# Fitting a minibinder to a winged helix-turn-helix regulator

The surface covered here is mostly helical. It runs from the target's N-terminal helices to its C-terminal stretch, with aromatic and aliphatic side chains bordered by charged ones. The target is a winged helix-turn-helix transcriptional regulator from Hyphomicrobiales, possibly a single domain of it, and the binder is a 73-residue, four-helix minibinder.

Target: MIPNDIFKALADPTRRAIFEKLASGSMNAVTLRQGMEISQPAMSQHLSVLRNAKLVREERQGRFVNYEVDPEGLALIAEWLAKYRAYWPARIDALKSLLRDMDQ

Starting binder: SKVKKFLEALKKEAEEHGDIELAEFFDELLTKGAESYSSVEEFLDSIKTLLSIIAKNNPEGKFFFIELLEELE

Predicted structure:
């Protein structure tokens, strides 16, 4: 069963940053942690959440594990967004209205 | 919360258009996802991040996702 809790997985700013770094290229967890002030167990937990949401996947290169954005998961999300392509323009207008009402 | 109000509006709109699957999606976000965001801006940041990466990794749909991303900005 394909995981589908994408918005929950991306609610954490650290997980968004990890996802963005991996969009620039495949890398292992050690390289991914560079420039981030998180522990190895925290990184492992973040990667597990992203993997379970089908946003990233593991790629084996010999005995080493790299991480990359999951093209199968991204394709499923893209298909879902395209299914509702006629819906989004009107709702973006409503969203802009809602944001205006929330601003001081 | 502002995120809850936003998701409720989206769910209502989807229901009014008869998009049951989409309305159920927003309902799930209301019950399981809304607690994860402190603001509508954080929710939008998550959407923008997702759309940006999809556009980079889906050349067949790139134009649509870039257009959607520009509307959110």
């Amino acid at each position: 069963m394909i995981p589908n809790d994408i918005f929950k997985a991306l609610a954490d700013p650290t997980r968004r940053a990890i996802f963005e770094k991996l969009a620039s290229g495949s890398m292992n967890a050690v390289t991914l942690r560079q420039g981030m002030e998180i522990s190895q167990p925290a990184m492992s937990q973040h990667l597990s959440v992203l993997r379970n949401a089908k946003l990233v996947r593991e790629e084996r290169q010999g005995r080493f594990v790299n991480y990359e954005v999951d093209p199968e998961g991204l394709a499923l999300i893209a298909e879902w967004l395209a299914k509702y392509r006629a819906y989004w323009p009107a709702r973006i207008d409503a969203l802009k209205s809602l944001l205006r009402d929330m601003d001081q | 919360s502002k995120v809850k109000k936003f998701l409720e509006a989206l769910k209502k709109e989807a229901e009014e258009h008869g998009d049951i699957e989409l309305a159920e999606f927003f309902d799930e976000l209301l019950t399981k996802g809304a607690e994860s965001y402190s603001s509508v801006e954080e929710f939008l940041d998550s959407i923008k991040t997702l759309l940006s990466i999809i556009a980079k990794n889906n050349p067949e749909g790139k134009f649509f996702f870039i257009e959607l991303l520009e509307e959110l900005e």

Every complex is modelled, so structures and binding outcomes are predictions, not measurements. Each design is built on and compared with the best so far, the incumbent. Changes are always to the binder, and the residues they touch are the target's.

## Binder helices 3 and 4

L44 in helix 3 rests on target L99. In helix 4, F64 lies against L81, R85 and W88, and L72 grazes I92 and L95. True or false: with L44N+F64L+L72R, the binder no longer binds as well? True, it is predicted to bind less well. No reliable pose emerges, perhaps because hydrophobic contacts turn smaller or polar.

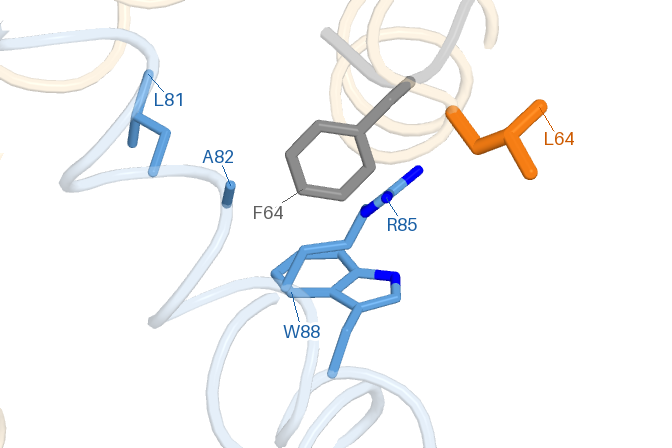
F64L near target L81, R85 and W88, with the old side chain gray, the new one orange and target residues blue. Here and below, any dashes link polar atoms that lie close in one sampled model; only those that persist from model to model count as bonds in the text.

L50 sits among target I6, L10 and I77, and F65 covers A78 and L81. What is L50S+F65R likely to do to binding? Likely diminish it. The model cannot place the binder with confidence; serine and arginine probably suit these oily patches poorly.

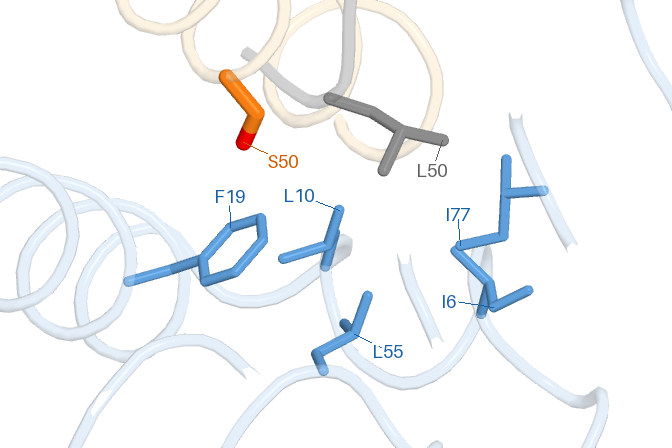
L50S, laid onto the incumbent's pose, near target I6, L10 and I77.

In helix 3, F43 touches target F7, and I54 touches I77 and A78. Does F43M+I54L represent an improvement? No, predicted binding is about the same, so the incumbent stays. M43 finds no lasting partner, L54 meets L74 and I77, and binder E13 and H17 lose their hold on target R91. Gains and losses may cancel.

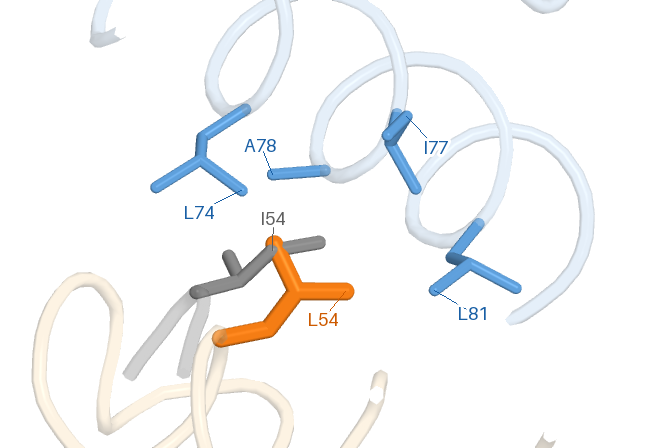
I54L beside target L74, I77 and A78.

## Around target R16 and E20

K2 in helix 1 lies against target M102 and hydrogen-bonds to its backbone. T49 in helix 3 contacts R16 and hydrogen-bonds to E20. How, does K2M+T49K change binding? It erodes predicted binding, leaving the pose uncertain. Methionine's side chain cannot donate a hydrogen bond, and lysine may be crowded or repelled by R16.

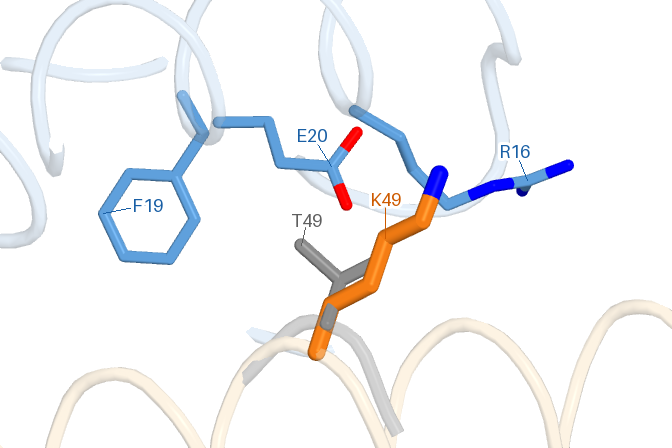
T49K beside target R16, F19 and E20.

L50 contacts target I6, L10 and I77; I53 contacts F19, E20 and A23; and L68 in helix 4 contacts W88 and I92. Any binding penalty from L50D+I53T+L68N? Yes, a predicted penalty, with no settled pose. Burying polar groups, especially a charged aspartate, is probably costly here.

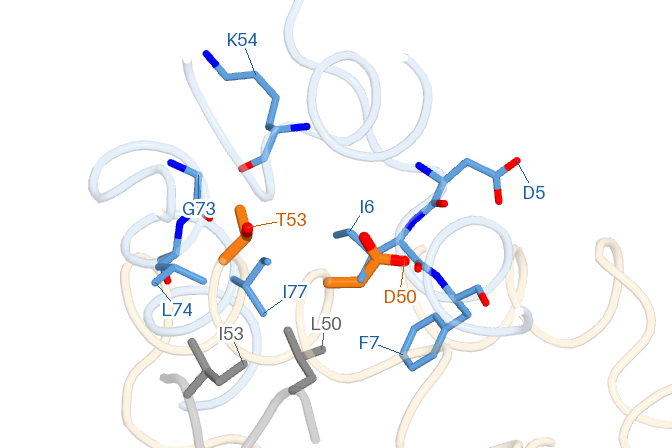
L50D and I53T, laid onto the incumbent's pose, near target I6, F7, L74 and I77.

T49 sits by target R16 and E20, and F65 by A78 and L81. True or false: T49W+F65L binds less well than the incumbent? True, by prediction. No dependable complex forms. Tryptophan may be too bulky for threonine's place, or leucine may cover too little.

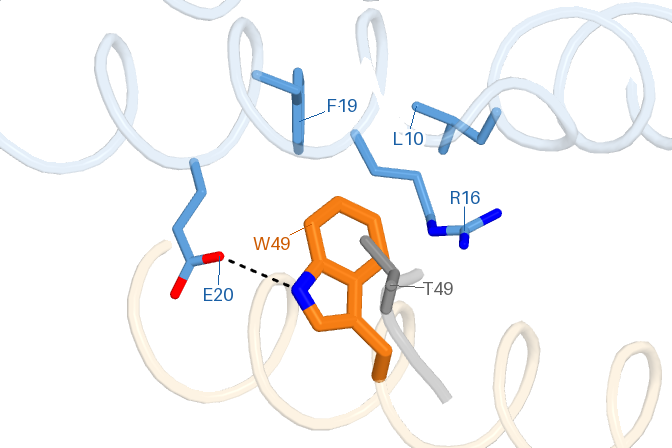
T49W among target L10, R16, F19 and E20.

E41 in helix 3 has no consistent partner, while T49 has its hydrogen bond to target E20. What is E41V+T49Y likely to do? Likely diminish binding, and the pose is again unresolved. Each larger replacement at 49 has accompanied a setback, suggesting limited room, though none comes alone.

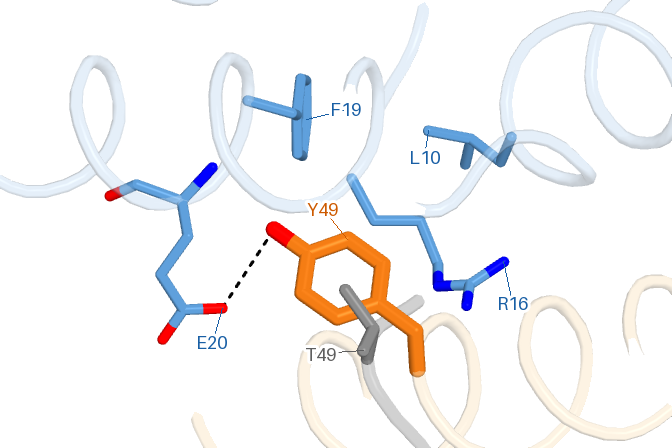
T49Y among target L10, R16, F19 and E20.

## Aromatic contacts and the rim

F26 in helix 2 meets target W88. Loop residue Y37 rests on F7 and A11 and hydrogen-bonds to the F7 backbone. Is F26K+Y37H an improvement? No, a predicted regression, without a trustworthy pose. Lysine gives up an aromatic contact, and the shorter histidine may not reach that backbone.

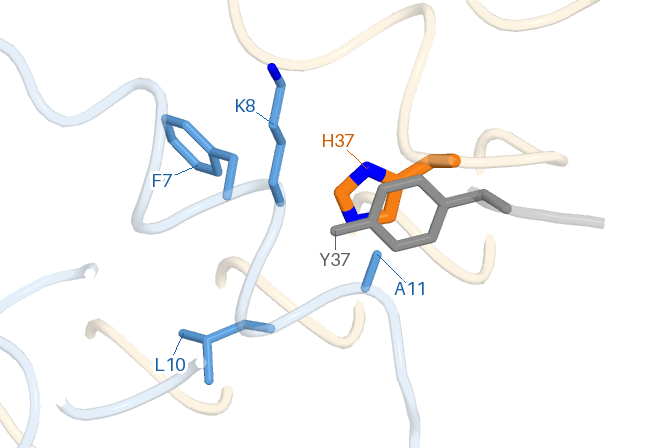
Y37H near target F7, K8 and A11.

E13 in helix 1 forms a salt bridge with target R91, and F25 in helix 2 lies against F7 and W80. How does E13Y+F25L change binding? It erodes it in the model, which finds no firm placement. Losing the charge pair, the ring or both could explain this.

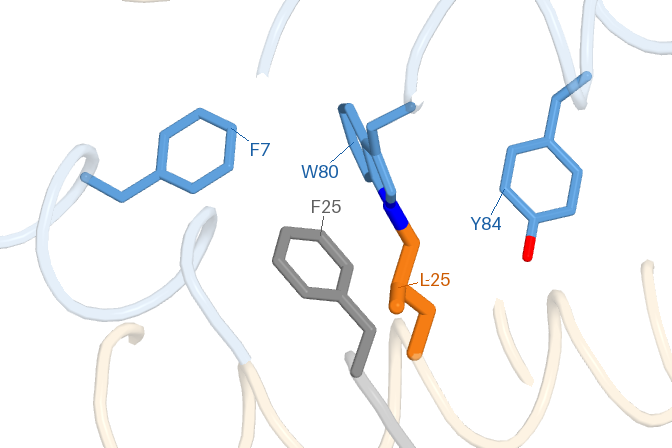
F25L near target F7, W80 and Y84.

D45 in helix 3 only brushes target R16, as L72 does I92 and L95. Any penalty from D45Y+L72Y? Yes, binding is expected to suffer, and the pose is in doubt. Such light contacts explain little, though tyrosines may simply not fit.

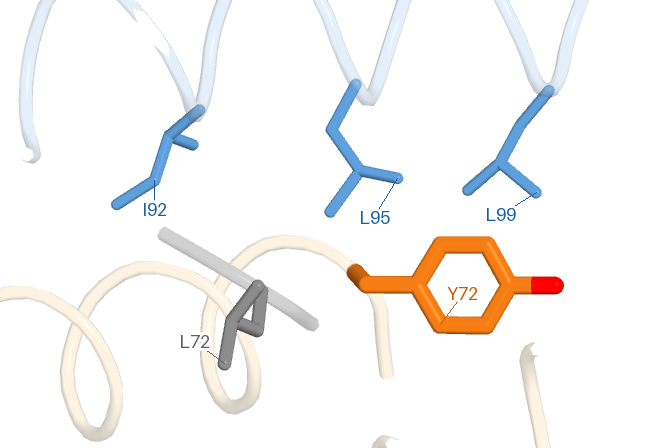
L72Y, laid onto the incumbent's pose, near target I92, L95 and L99.

## The target's N-terminal helices and their neighbors

I53 lies against target F19, E20 and A23. True or false: with I53V, the binder no longer binds as well? False; it is predicted to bind better and becomes the incumbent. V53 keeps F19 and A23 and trades E20 for L74. Elsewhere, binder A9 gains target L98 and binder I47 loses F7. Valine stays hydrophobic with one carbon fewer, perhaps letting the helix seat more comfortably.

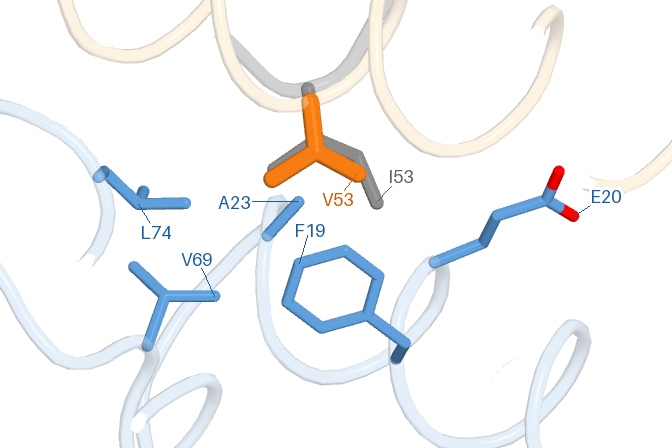
I53V among target F19, E20, A23 and L74.

In helix 2, E28 hydrogen-bonds to target N4, and G33 scarcely reaches K8. What is E28S+G33V likely to do? Likely enhance binding, and both changes carry forward. S28 only skims N4, but V33 nestles against N4, F7 and K8, and binder E42 gains a salt bridge with target R16. Valine plausibly fills space that glycine left empty, though its share is not isolated.

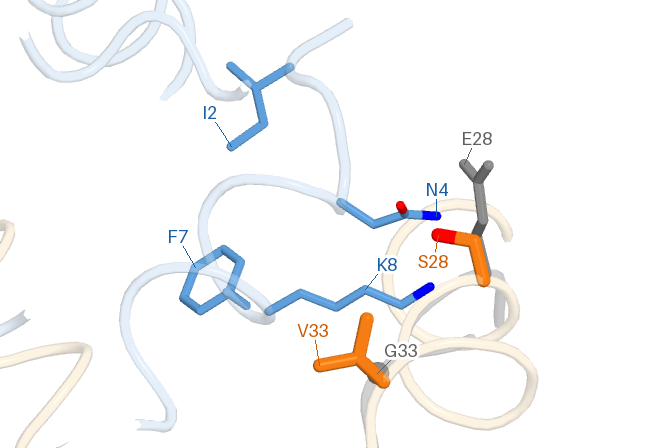
G33V and E28S near target N4, F7 and K8.

L29 in helix 2 touches target N4 and F7, and F65 touches A78 and L81. Does L29P+F65W represent an improvement? No, a modelled regression. W65 adds A82, but P29 keeps only N4, binder F25 loses target I2 and F7, and binder L22 loses W80. Proline may distort helix 2, although tryptophan could also contribute.

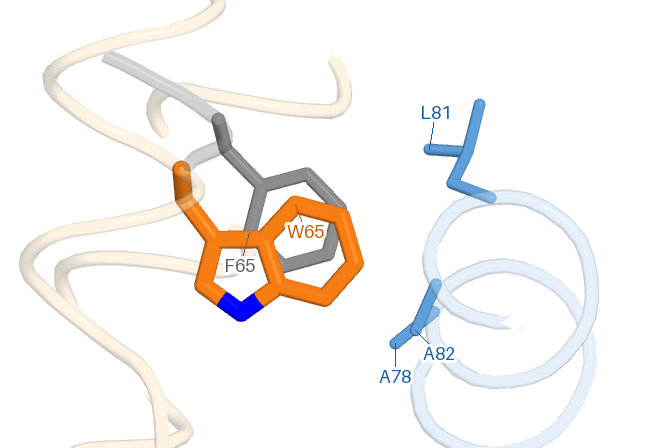
F65W beside target A78, L81 and A82.

## The charged edges

E13 pairs with target R91. In helix 2, K32 rests on N4, and S36 grazes K8 and A11. How does E13D+K32N+S36Y change binding? It boosts predicted binding, giving a new incumbent. D13 preserves the salt bridge, N32 makes only faint contact, and Y36 lies against K8. The ring may cover that lysine's aliphatic stem, while removing K32 may ease repulsion.

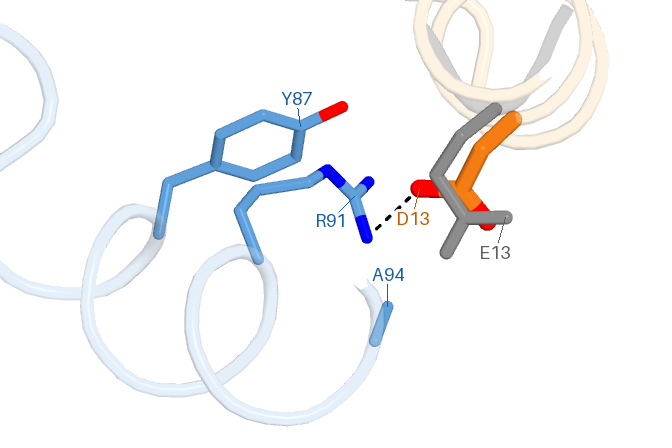
E13D near target Y87, R91 and A94.

E41 still lacks a partner, and E71 in helix 4 touches target I92 and pairs with K96. Any penalty from E41Q+E71K? None predicted, and no bonus either, so neither change is kept. Q41 stays unengaged. K71 touches P89 and I92, pairs with D93 and hydrogen-bonds to the K96 backbone. One salt bridge seemingly substitutes for another.

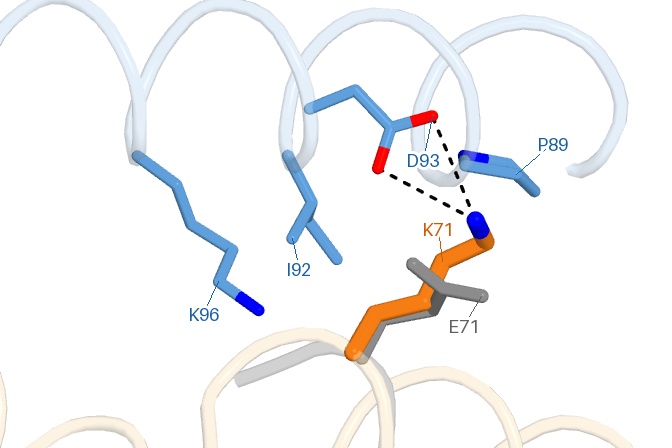
E71K among target P89, I92, D93 and K96.

In helix 2, E21 pairs with target K83 and hydrogen-bonds to Y84, and L22 touches W80 and Y87. D45 rests on R16. True or false: E21L+L22V+D45S binds less well? False; it is predicted to bind about as well, and the incumbent stays. L21 lies on Y84, V22 keeps only Y87, and S45 stays on R16. New packing elsewhere, including binder L10 on target L98, may offset the losses.

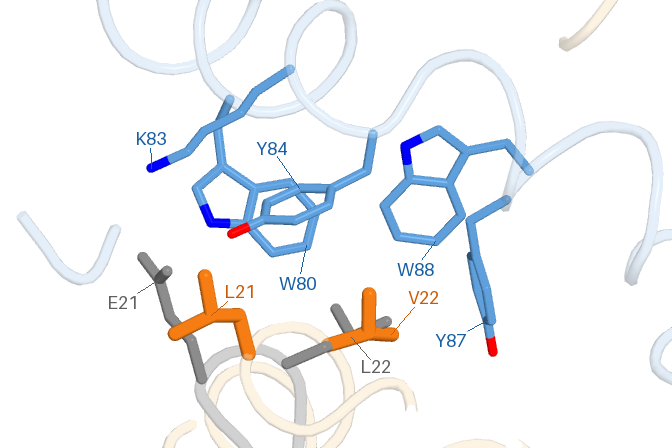
L22V and E21L near target W80, K83, Y84 and Y87.

I54 now touches target I77, and E71 still contacts I92 and pairs with K96. What is I54L+E71K likely to do? Likely enhance binding, and both changes are kept. L54 shifts to L74, K71 again pairs with D93 and adds P89, and binder F25 regains target I2. Each change appeared earlier in a neutral design, so the gain may depend on their combination or on the altered background.

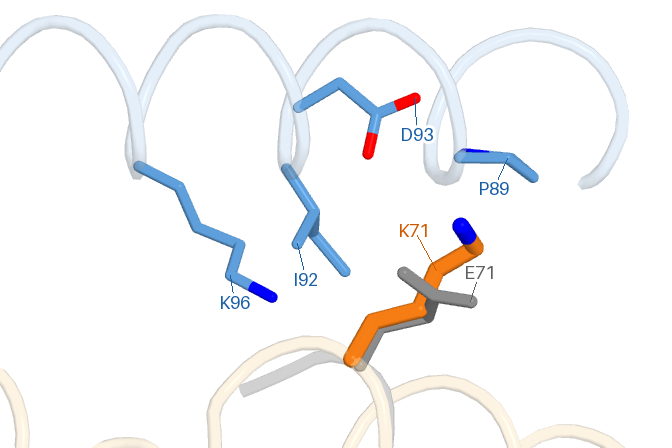
E71K beside target P89, I92, D93 and K96.

## The whole interface

The best design carries E13D+E28S+K32N+G33V+S36Y+I53V+I54L+E71K and is predicted to bind far better than the start, with a confidently modelled interface.

Final binder: SKVKKFLEALKKDAEEHGDIELAEFFDSLLTNVAEYYSSVEEFLDSIKTLLSVLAKNNPEGKFFFIELLEKLE

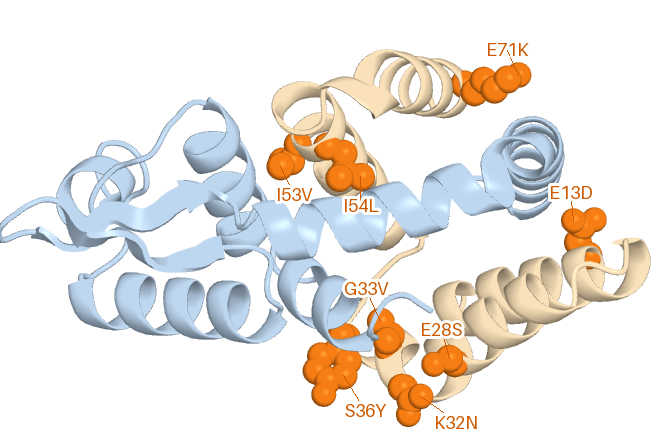
The final complex, with the target pale blue, the binder pale orange and side chains that differ from the start as orange spheres.

The predictions favor a broad hydrophobic face. Binder F25, L29, V33 and Y37 surround target F7, with Y36 on neighboring K8. Binder L50 covers target L10 and I77, a compact V53 fits by F19 and A23, and L54 meets L74. Binder F64, F65 and L68 span target A78 to I92.

At the edges, the models favor an acid at binder 13 for target R91, another at 42 for R16, and a small hydrogen-bonding threonine at 49 for E20. Lysine at 71 suits target D93, at least alongside L54.

Most changes come in groups, so blame is tentative, but the predictions argue against polar residues at 50, 65 and 68, large side chains at 49, proline within helix 2, and giving up the aromatic rings at 25, 64 and 65.